The surface this binder covers on the anti-sigma factor antagonist is mostly helical: a patch of leucines and isoleucines, bordered by charged and polar side chains and a few loops. The binder is an 87-residue minibinder that meets it with its second and third helices.

Target sequence: MTDKKNGTTKEKLTFERKEASKGFVVLSLIGDLDMWTLPLAKERINGLVQEGKVKIVLDLERMNYIDSSGLGFFIGSLKKLRDAGGDLILINLNAYIYGIFKLIQLQHIIQTYDSLEEASKHF

Starting binder sequence: SRPERDAVKYGKLIIKGAKDSYKKILAAKTETALLQILEDFFYNAFVLVDEFKRENPDAPQSLIDALINLILALGKILLKAAEKMDQ

Predicted starting complex, target first:
Amino acid sequence: MTDKKNGTTKEKLTFERKEASKGFVVLSLIGDLDMWTLPLAKERINGLVQEGKVKIVLDLERMNYIDSSGLGFFIGSLKKLRDAGGDLILINLNAYIYGIFKLIQLQHIIQTYDSLEEASKHF
Amino acid sequence: SRPERDAVKYGKLIIKGAKDSYKKILAAKTETALLQILEDFFYNAFVLVDEFKRENPDAPQSLIDALINLILALGKILLKAAEKMDQ
Repeated sequence: MTDKKNGTTKEKLTFERKEASKGFVVLSLIGDLDMWTLPLAKERINGLVQEGKVKIVLDLERMNYIDSSGLGFFIGSLKKLRDAGGDLILINLNAYIYGIFKLIQLQHIIQTYDSLEEASKHF
Repeated sequence: SRPERDAVKYGKLIIKGAKDSYKKILAAKTETALLQILEDFFYNAFVLVDEFKRENPDAPQSLIDALINLILALGKILLKAAEKMDQ
């Protein structure tokens, strides 16, 4: 009857990884970051740390949606990376995500930049 | 109405979570502890919003937005407190 499955989760979050020449990893988050996809995102960060990759740039250009649990993911990732001797930087915040960051002043805790070029100067 | 009554109930639970987090922030000794408290607050707060939505599938979006705005307002307070403790 229906063309699409009803009541099932759609693909909500995917990732693209790129190694930078300065030894940091760029991880693009694509889709929705919420309580249902947060475990996938946490697992990806944990995997990078296990590989010894602790300097991470998250590219948010292609994020469609983030809720308050996703904000916790950014904070938790910052904690985990700093504990491992690295750091977390965010780039390409769209107007929606930037507005949330400004509203709660999260940019005072997590470094954010408009481009990978600018972010690369801070590792 | 039931959705409005439940929104008040879940709002109170979110506020209690923020109060508990605030106490932990004041006692925290390291940046790592502060960041953990903040992560737990945001995660637990959205679990409550999800529970509200499951119990009230027909709730108007305005009630969901009110809970989200409450979380963001409380989150700002907690972030400011954590920033002061990290100085």

Every structure and outcome here comes from comparing computer predictions, not from measurement. Each variant makes one edit to the baseline, the best binder so far.

Q: What does L35Y do in the binder's helix 2?

A: Predicted affinity falls. Leucine nestles against target I75, L78 and K79, whereas the tyrosine variant has no reliable placement. The larger, more polar ring may fit poorly there.

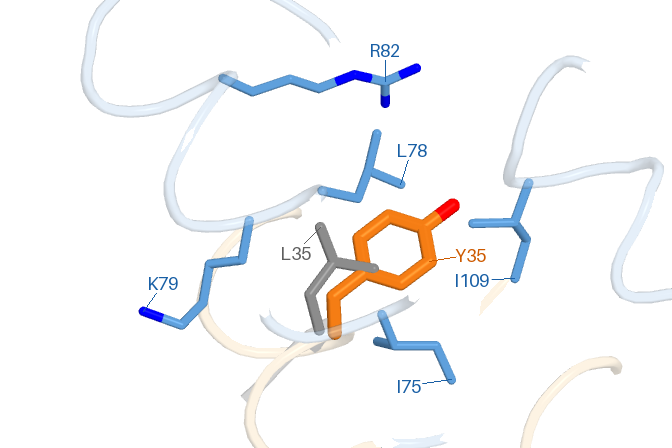
L35Y laid onto the baseline pose, with the old side chain gray, the new one orange, and target residues including I75, L78 and K79 blue. Only one of the repeated predictions is pictured each time, with dashes for its possible hydrogen bonds; a bond that most other predictions lack is treated as absent in the text.

Q: How does L72V, in helix 3, compare?

A: It scores below the baseline. Leucine touches target L103 and I104, and valine may be too short to reach them, though its pose is too uncertain to tell.

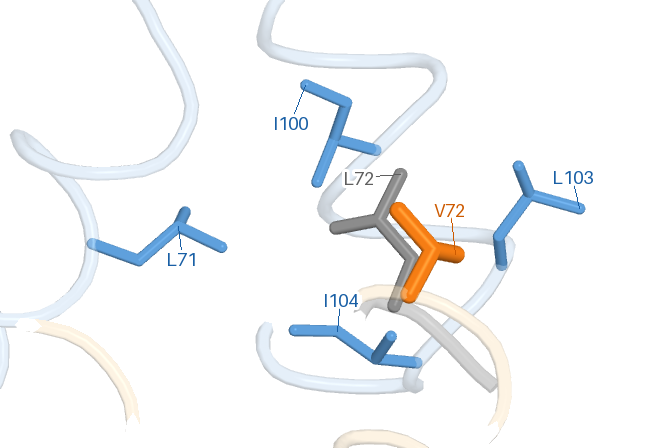
L72V beside target L71, I100, L103 and I104.

Q: What about K76V, one turn along?

A: Predicted binding is weaker. Lysine lies against target I104 and Q105, probably using its long hydrocarbon stem. Valine lacks that reach, and the variant gives no dependable pose.

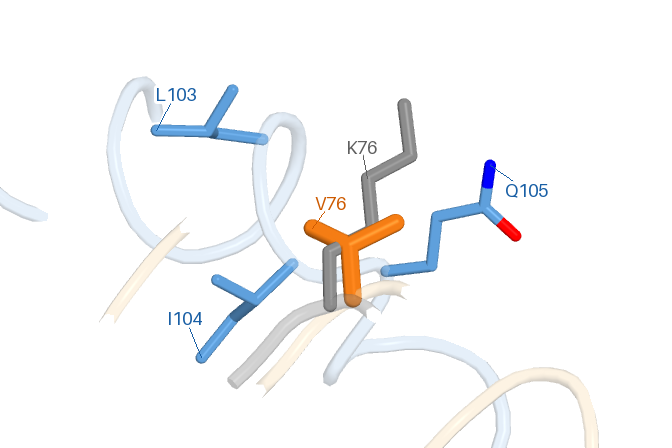
K76V with target L103, I104 and Q105.

Q: Does R54L, in helix 2, make a difference?

A: It ranks worse. Arginine has no consistent target partner and the leucine variant cannot be placed with confidence, so contacts do not explain the result.

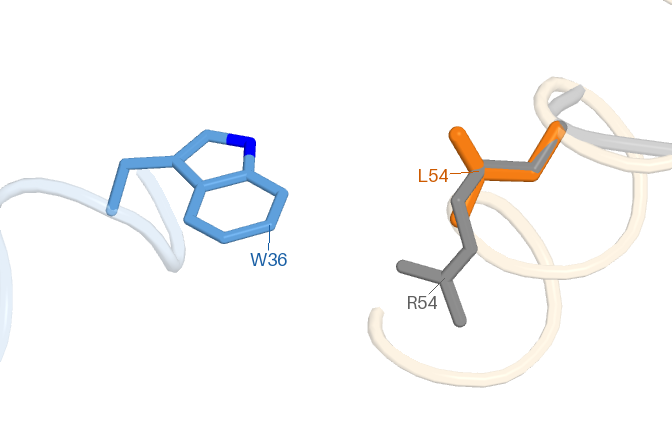
R54L overlaid on the baseline pose, near target W36.

Q: What happens with L79I in helix 3?

A: Predicted affinity rises sharply, and this becomes the baseline. Both isomers touch target I104, L106 and I109, while binder E83 gains a hydrogen bond to target H108. Isoleucine branches closer to the backbone, which may seat the helix better on this hydrophobic patch.

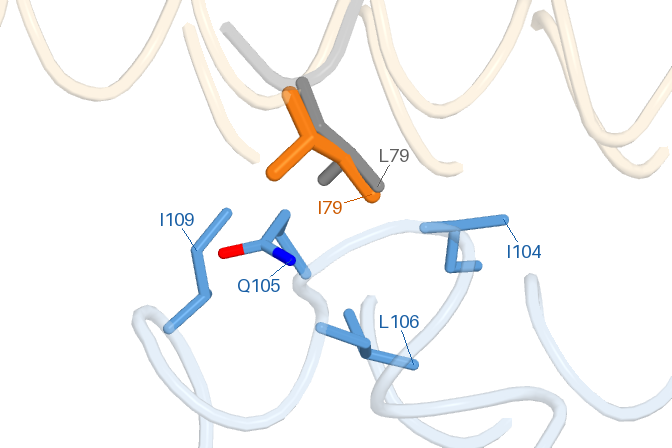
L79I among target I104, Q105, L106 and I109.

Q: And I79F at the same position?

A: It ranks far worse, so isoleucine stays. Its fit against target I104, L106 and I109 gives way to an uncertain pose. All three residues tried here are hydrophobic, which suggests that shape separates them.

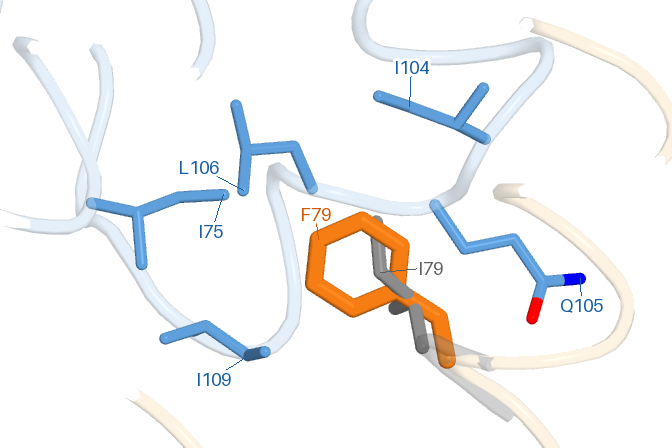
I79F with target I75, I104, L106 and I109.

Q: How does Q36V fare in helix 2?

A: Predicted binding is much weaker. Glutamine rests against target K79 and hydrogen-bonds to it, while the valine variant has no trustworthy pose. Valine's shorter reach or its lower preference for helices could contribute.

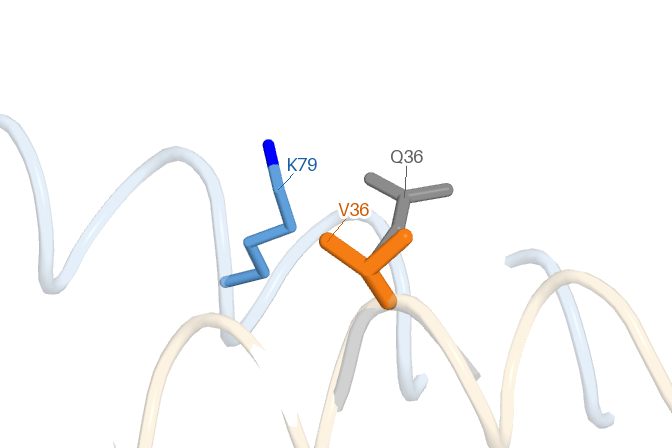
Q36V next to target K79.

Q: What comes of K53M, further along that helix?

A: It is predicted to destabilize the complex substantially. Lysine touches target M1, and with methionine the binder's placement is unclear. Losing the positive charge may matter, but the old contact hardly explains so large a drop.

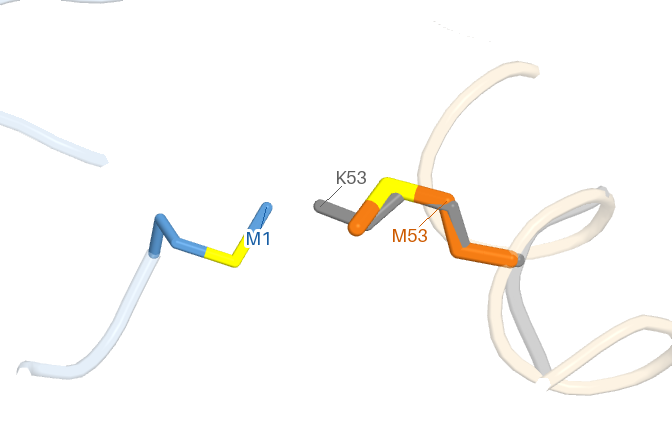
K53M superimposed on the baseline pose, with target M1.

Q: What is the effect of F42L, midway along helix 2?

A: It scores far below the baseline. Phenylalanine presses on target L71 and I75. Leucine keeps L71, touches target S68 and G72, and forms a backbone hydrogen bond to S68, but it loses I75. Binder Y43 also picks up target L38. These additions apparently cannot replace the ring's hydrophobic coverage.

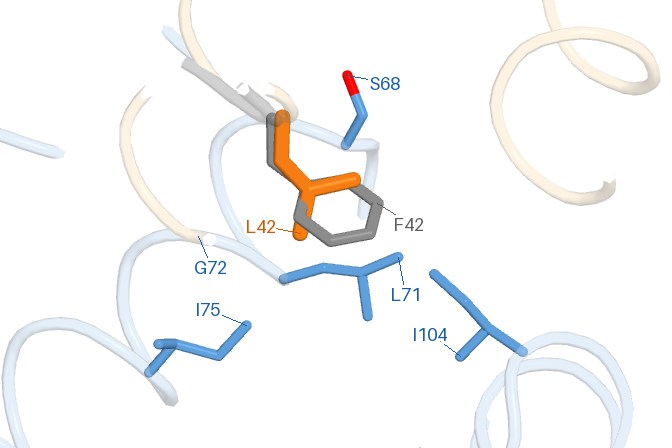
F42L amid target S68, L71, G72 and I75.

Q: Where does T32S, early in helix 2, rank?

A: Far better, and it is carried forward. Serine keeps threonine's hydrogen bond to target D83 but no longer touches target K79, and binder Q36 loses its hydrogen bond to that lysine. Meanwhile, binder Y43 and K80 gain contacts with target L38 and Q105, respectively. The benefit may come from a small resettling of the whole binder.

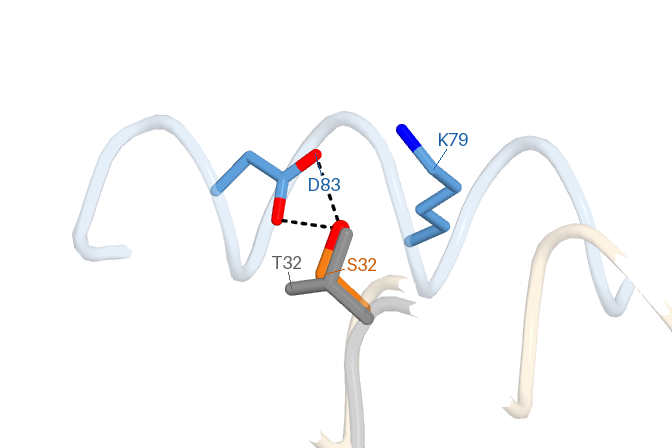
T32S beside target K79 and D83.

Q: What does E39Q do in helix 2?

A: Predicted affinity falls steeply. Glutamate forms a salt bridge with target K42 and lies over target G72 and G76. Glutamine is similar in shape but neutral, and yields no reliable pose, which points to the charge as important.

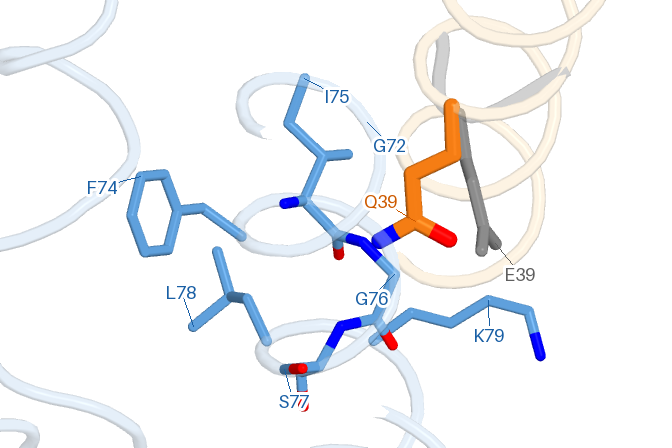
E39Q laid onto the baseline pose, with target G72, I75, G76 and K79.

Q: How about K76R in helix 3?

A: Predicted binding is about the same, and lysine stays. Arginine keeps the contacts with target I104 and Q105 and adds a hydrogen bond to the backbone of target L103. Target Q105 also trades contact with binder K80 for binder I79. Either long, positive side chain seems to serve where valine does not.

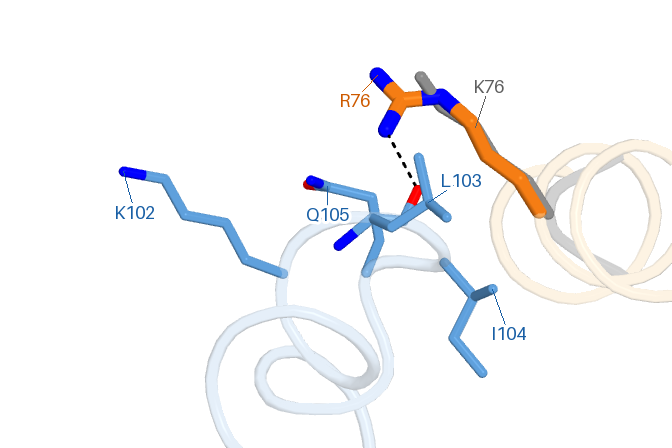
K76R alongside target K102, L103, I104 and Q105.

Q: Does K80Y, a turn further on, change things?

A: It ranks level with the baseline and is not kept. Lysine touches and hydrogen-bonds to target Q105. Tyrosine finds no lasting partner, and binder K76 loses its Q105 contact too, suggesting that this loop residue contributes little.

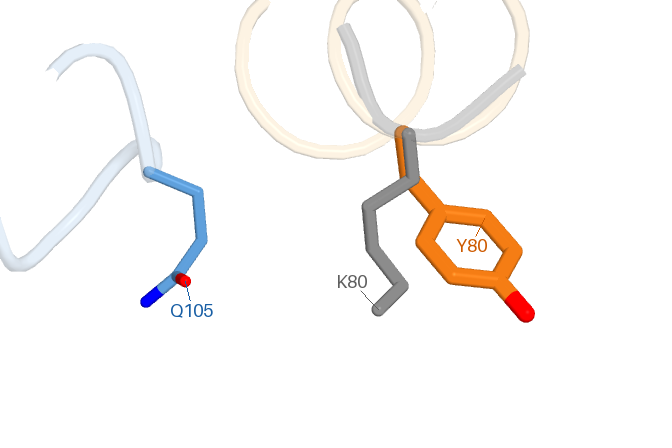
K80Y near target Q105.

Q: What happens with E39H, back in helix 2?

A: Predicted binding is far weaker. Histidine still covers target G72 and G76, and binder Q36 regains its hydrogen bond to target K79, but the salt bridge to target K42 is gone. As with glutamine, the missing negative charge is the likely cause.

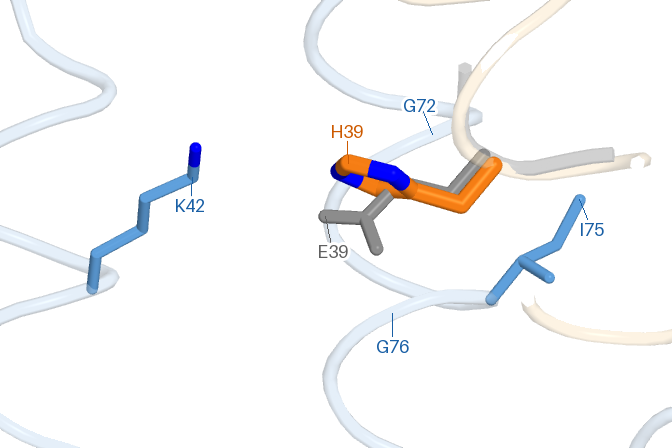
E39H with target K42, G72, I75 and G76.

Q: How does F46Q fare on the same helix?

A: It is predicted to stabilize the complex and joins the baseline. Glutamine retains phenylalanine's contacts with target M35, D67 and S69, and also touches target S68 and hydrogen-bonds to its backbone. Elsewhere, binder Y43 reaches target M35, while target D3 gains a salt bridge with binder K53 and a contact with binder I64. An amide plausibly suits this largely polar spot better than a ring.

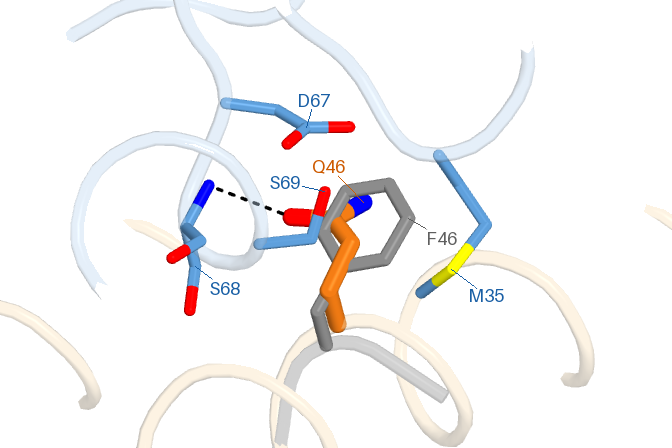
F46Q facing target M35, D67, S68 and S69.

Q: What if Q46E makes that residue charged?

A: Predicted affinity holds steady, so glutamine remains. Glutamate keeps the same contacts and hydrogen bond, though it sits near the like charge of target D67. Binder D50 replaces Y43 against target M35, and binder F42 loses its backbone hydrogen bond to target S68. The polar fit shared by glutamine and glutamate may matter more than charge.

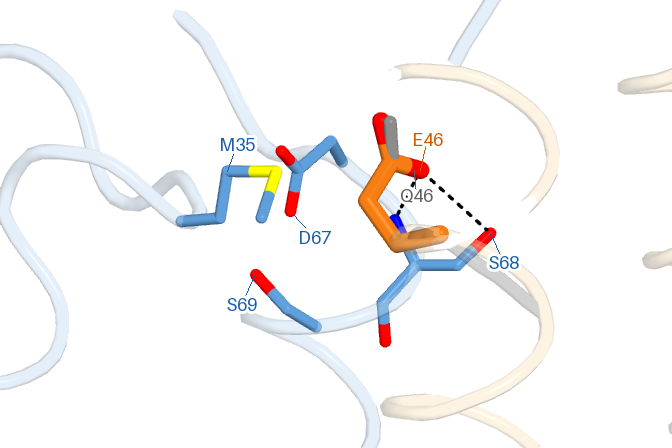
Q46E with target M35, D67, S68 and S69.

Q: What does the bulkier side chain of S32Y do?

A: The variant scores about even, and serine is retained. Tyrosine gives up the hydrogen bond to target D83 and leans on target K79 and D83 instead. That lysine gains a hydrogen bond with binder Q36 and a salt bridge with binder E39, while binder E31 loses packing against target R82. These changes may offset one another, and small size alone cannot explain serine's advantage over threonine.

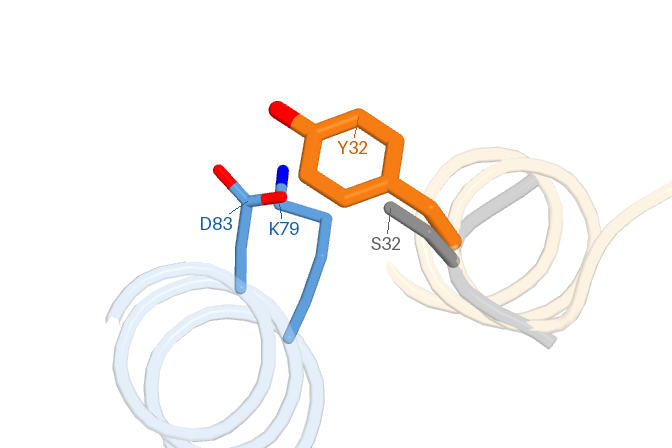
S32Y next to target K79 and D83.

Q: How does E83V, late in helix 3, compare?

A: Predicted binding is essentially unchanged, and the baseline stands. Glutamate touches and hydrogen-bonds to target H108, whereas valine meets target I109. A hydrophobic contact seems able to stand in for the polar one.

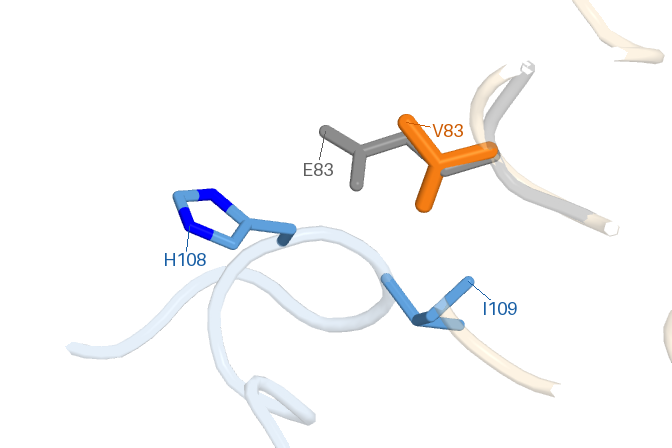
E83V beside target H108 and I109.

The best design overall carries T32S/F46Q/L79I. It ranks far better than the start, and its interface is predicted with confidence.

Final binder sequence: SRPERDAVKYGKLIIKGAKDSYKKILAAKTESALLQILEDFFYNAQVLVDEFKRENPDAPQSLIDALINLILALGKILIKAAEKMDQ

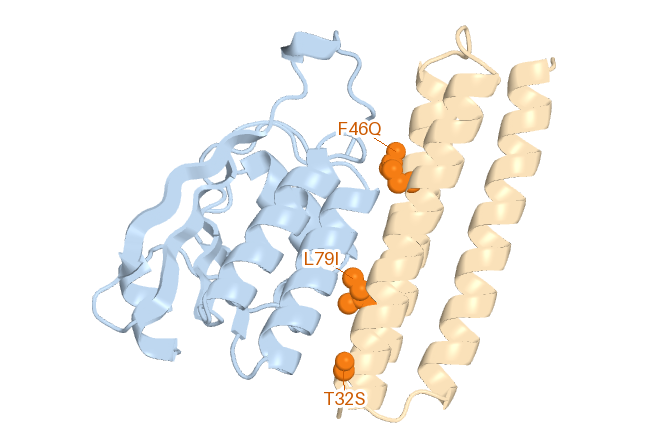
The whole final complex, with the target pale blue, the binder pale orange, and the side chains changed by T32S/F46Q/L79I as orange spheres.

For this target, the predictions favor a closely fitted hydrophobic center. Binder L35 and F42 cover the helix around target I75, while binder L72 and I79 cover the patch around target I104. Around that center, they favor glutamate at binder position 39 to pair with target K42, glutamine or glutamate at 46 to reach the backbone of target S68, serine or tyrosine at 32, and a long lysine or arginine at 76. Binder positions 80 and 83 look more forgiving.

The predictions argue against aromatic rings at binder positions 35 and 79, shorter side chains at 36, 42, 72 and 76, and losing the negative charge at 39. They also favor keeping binder K53 and R54 over the hydrophobic replacements tried, although the contacts leave the reason open.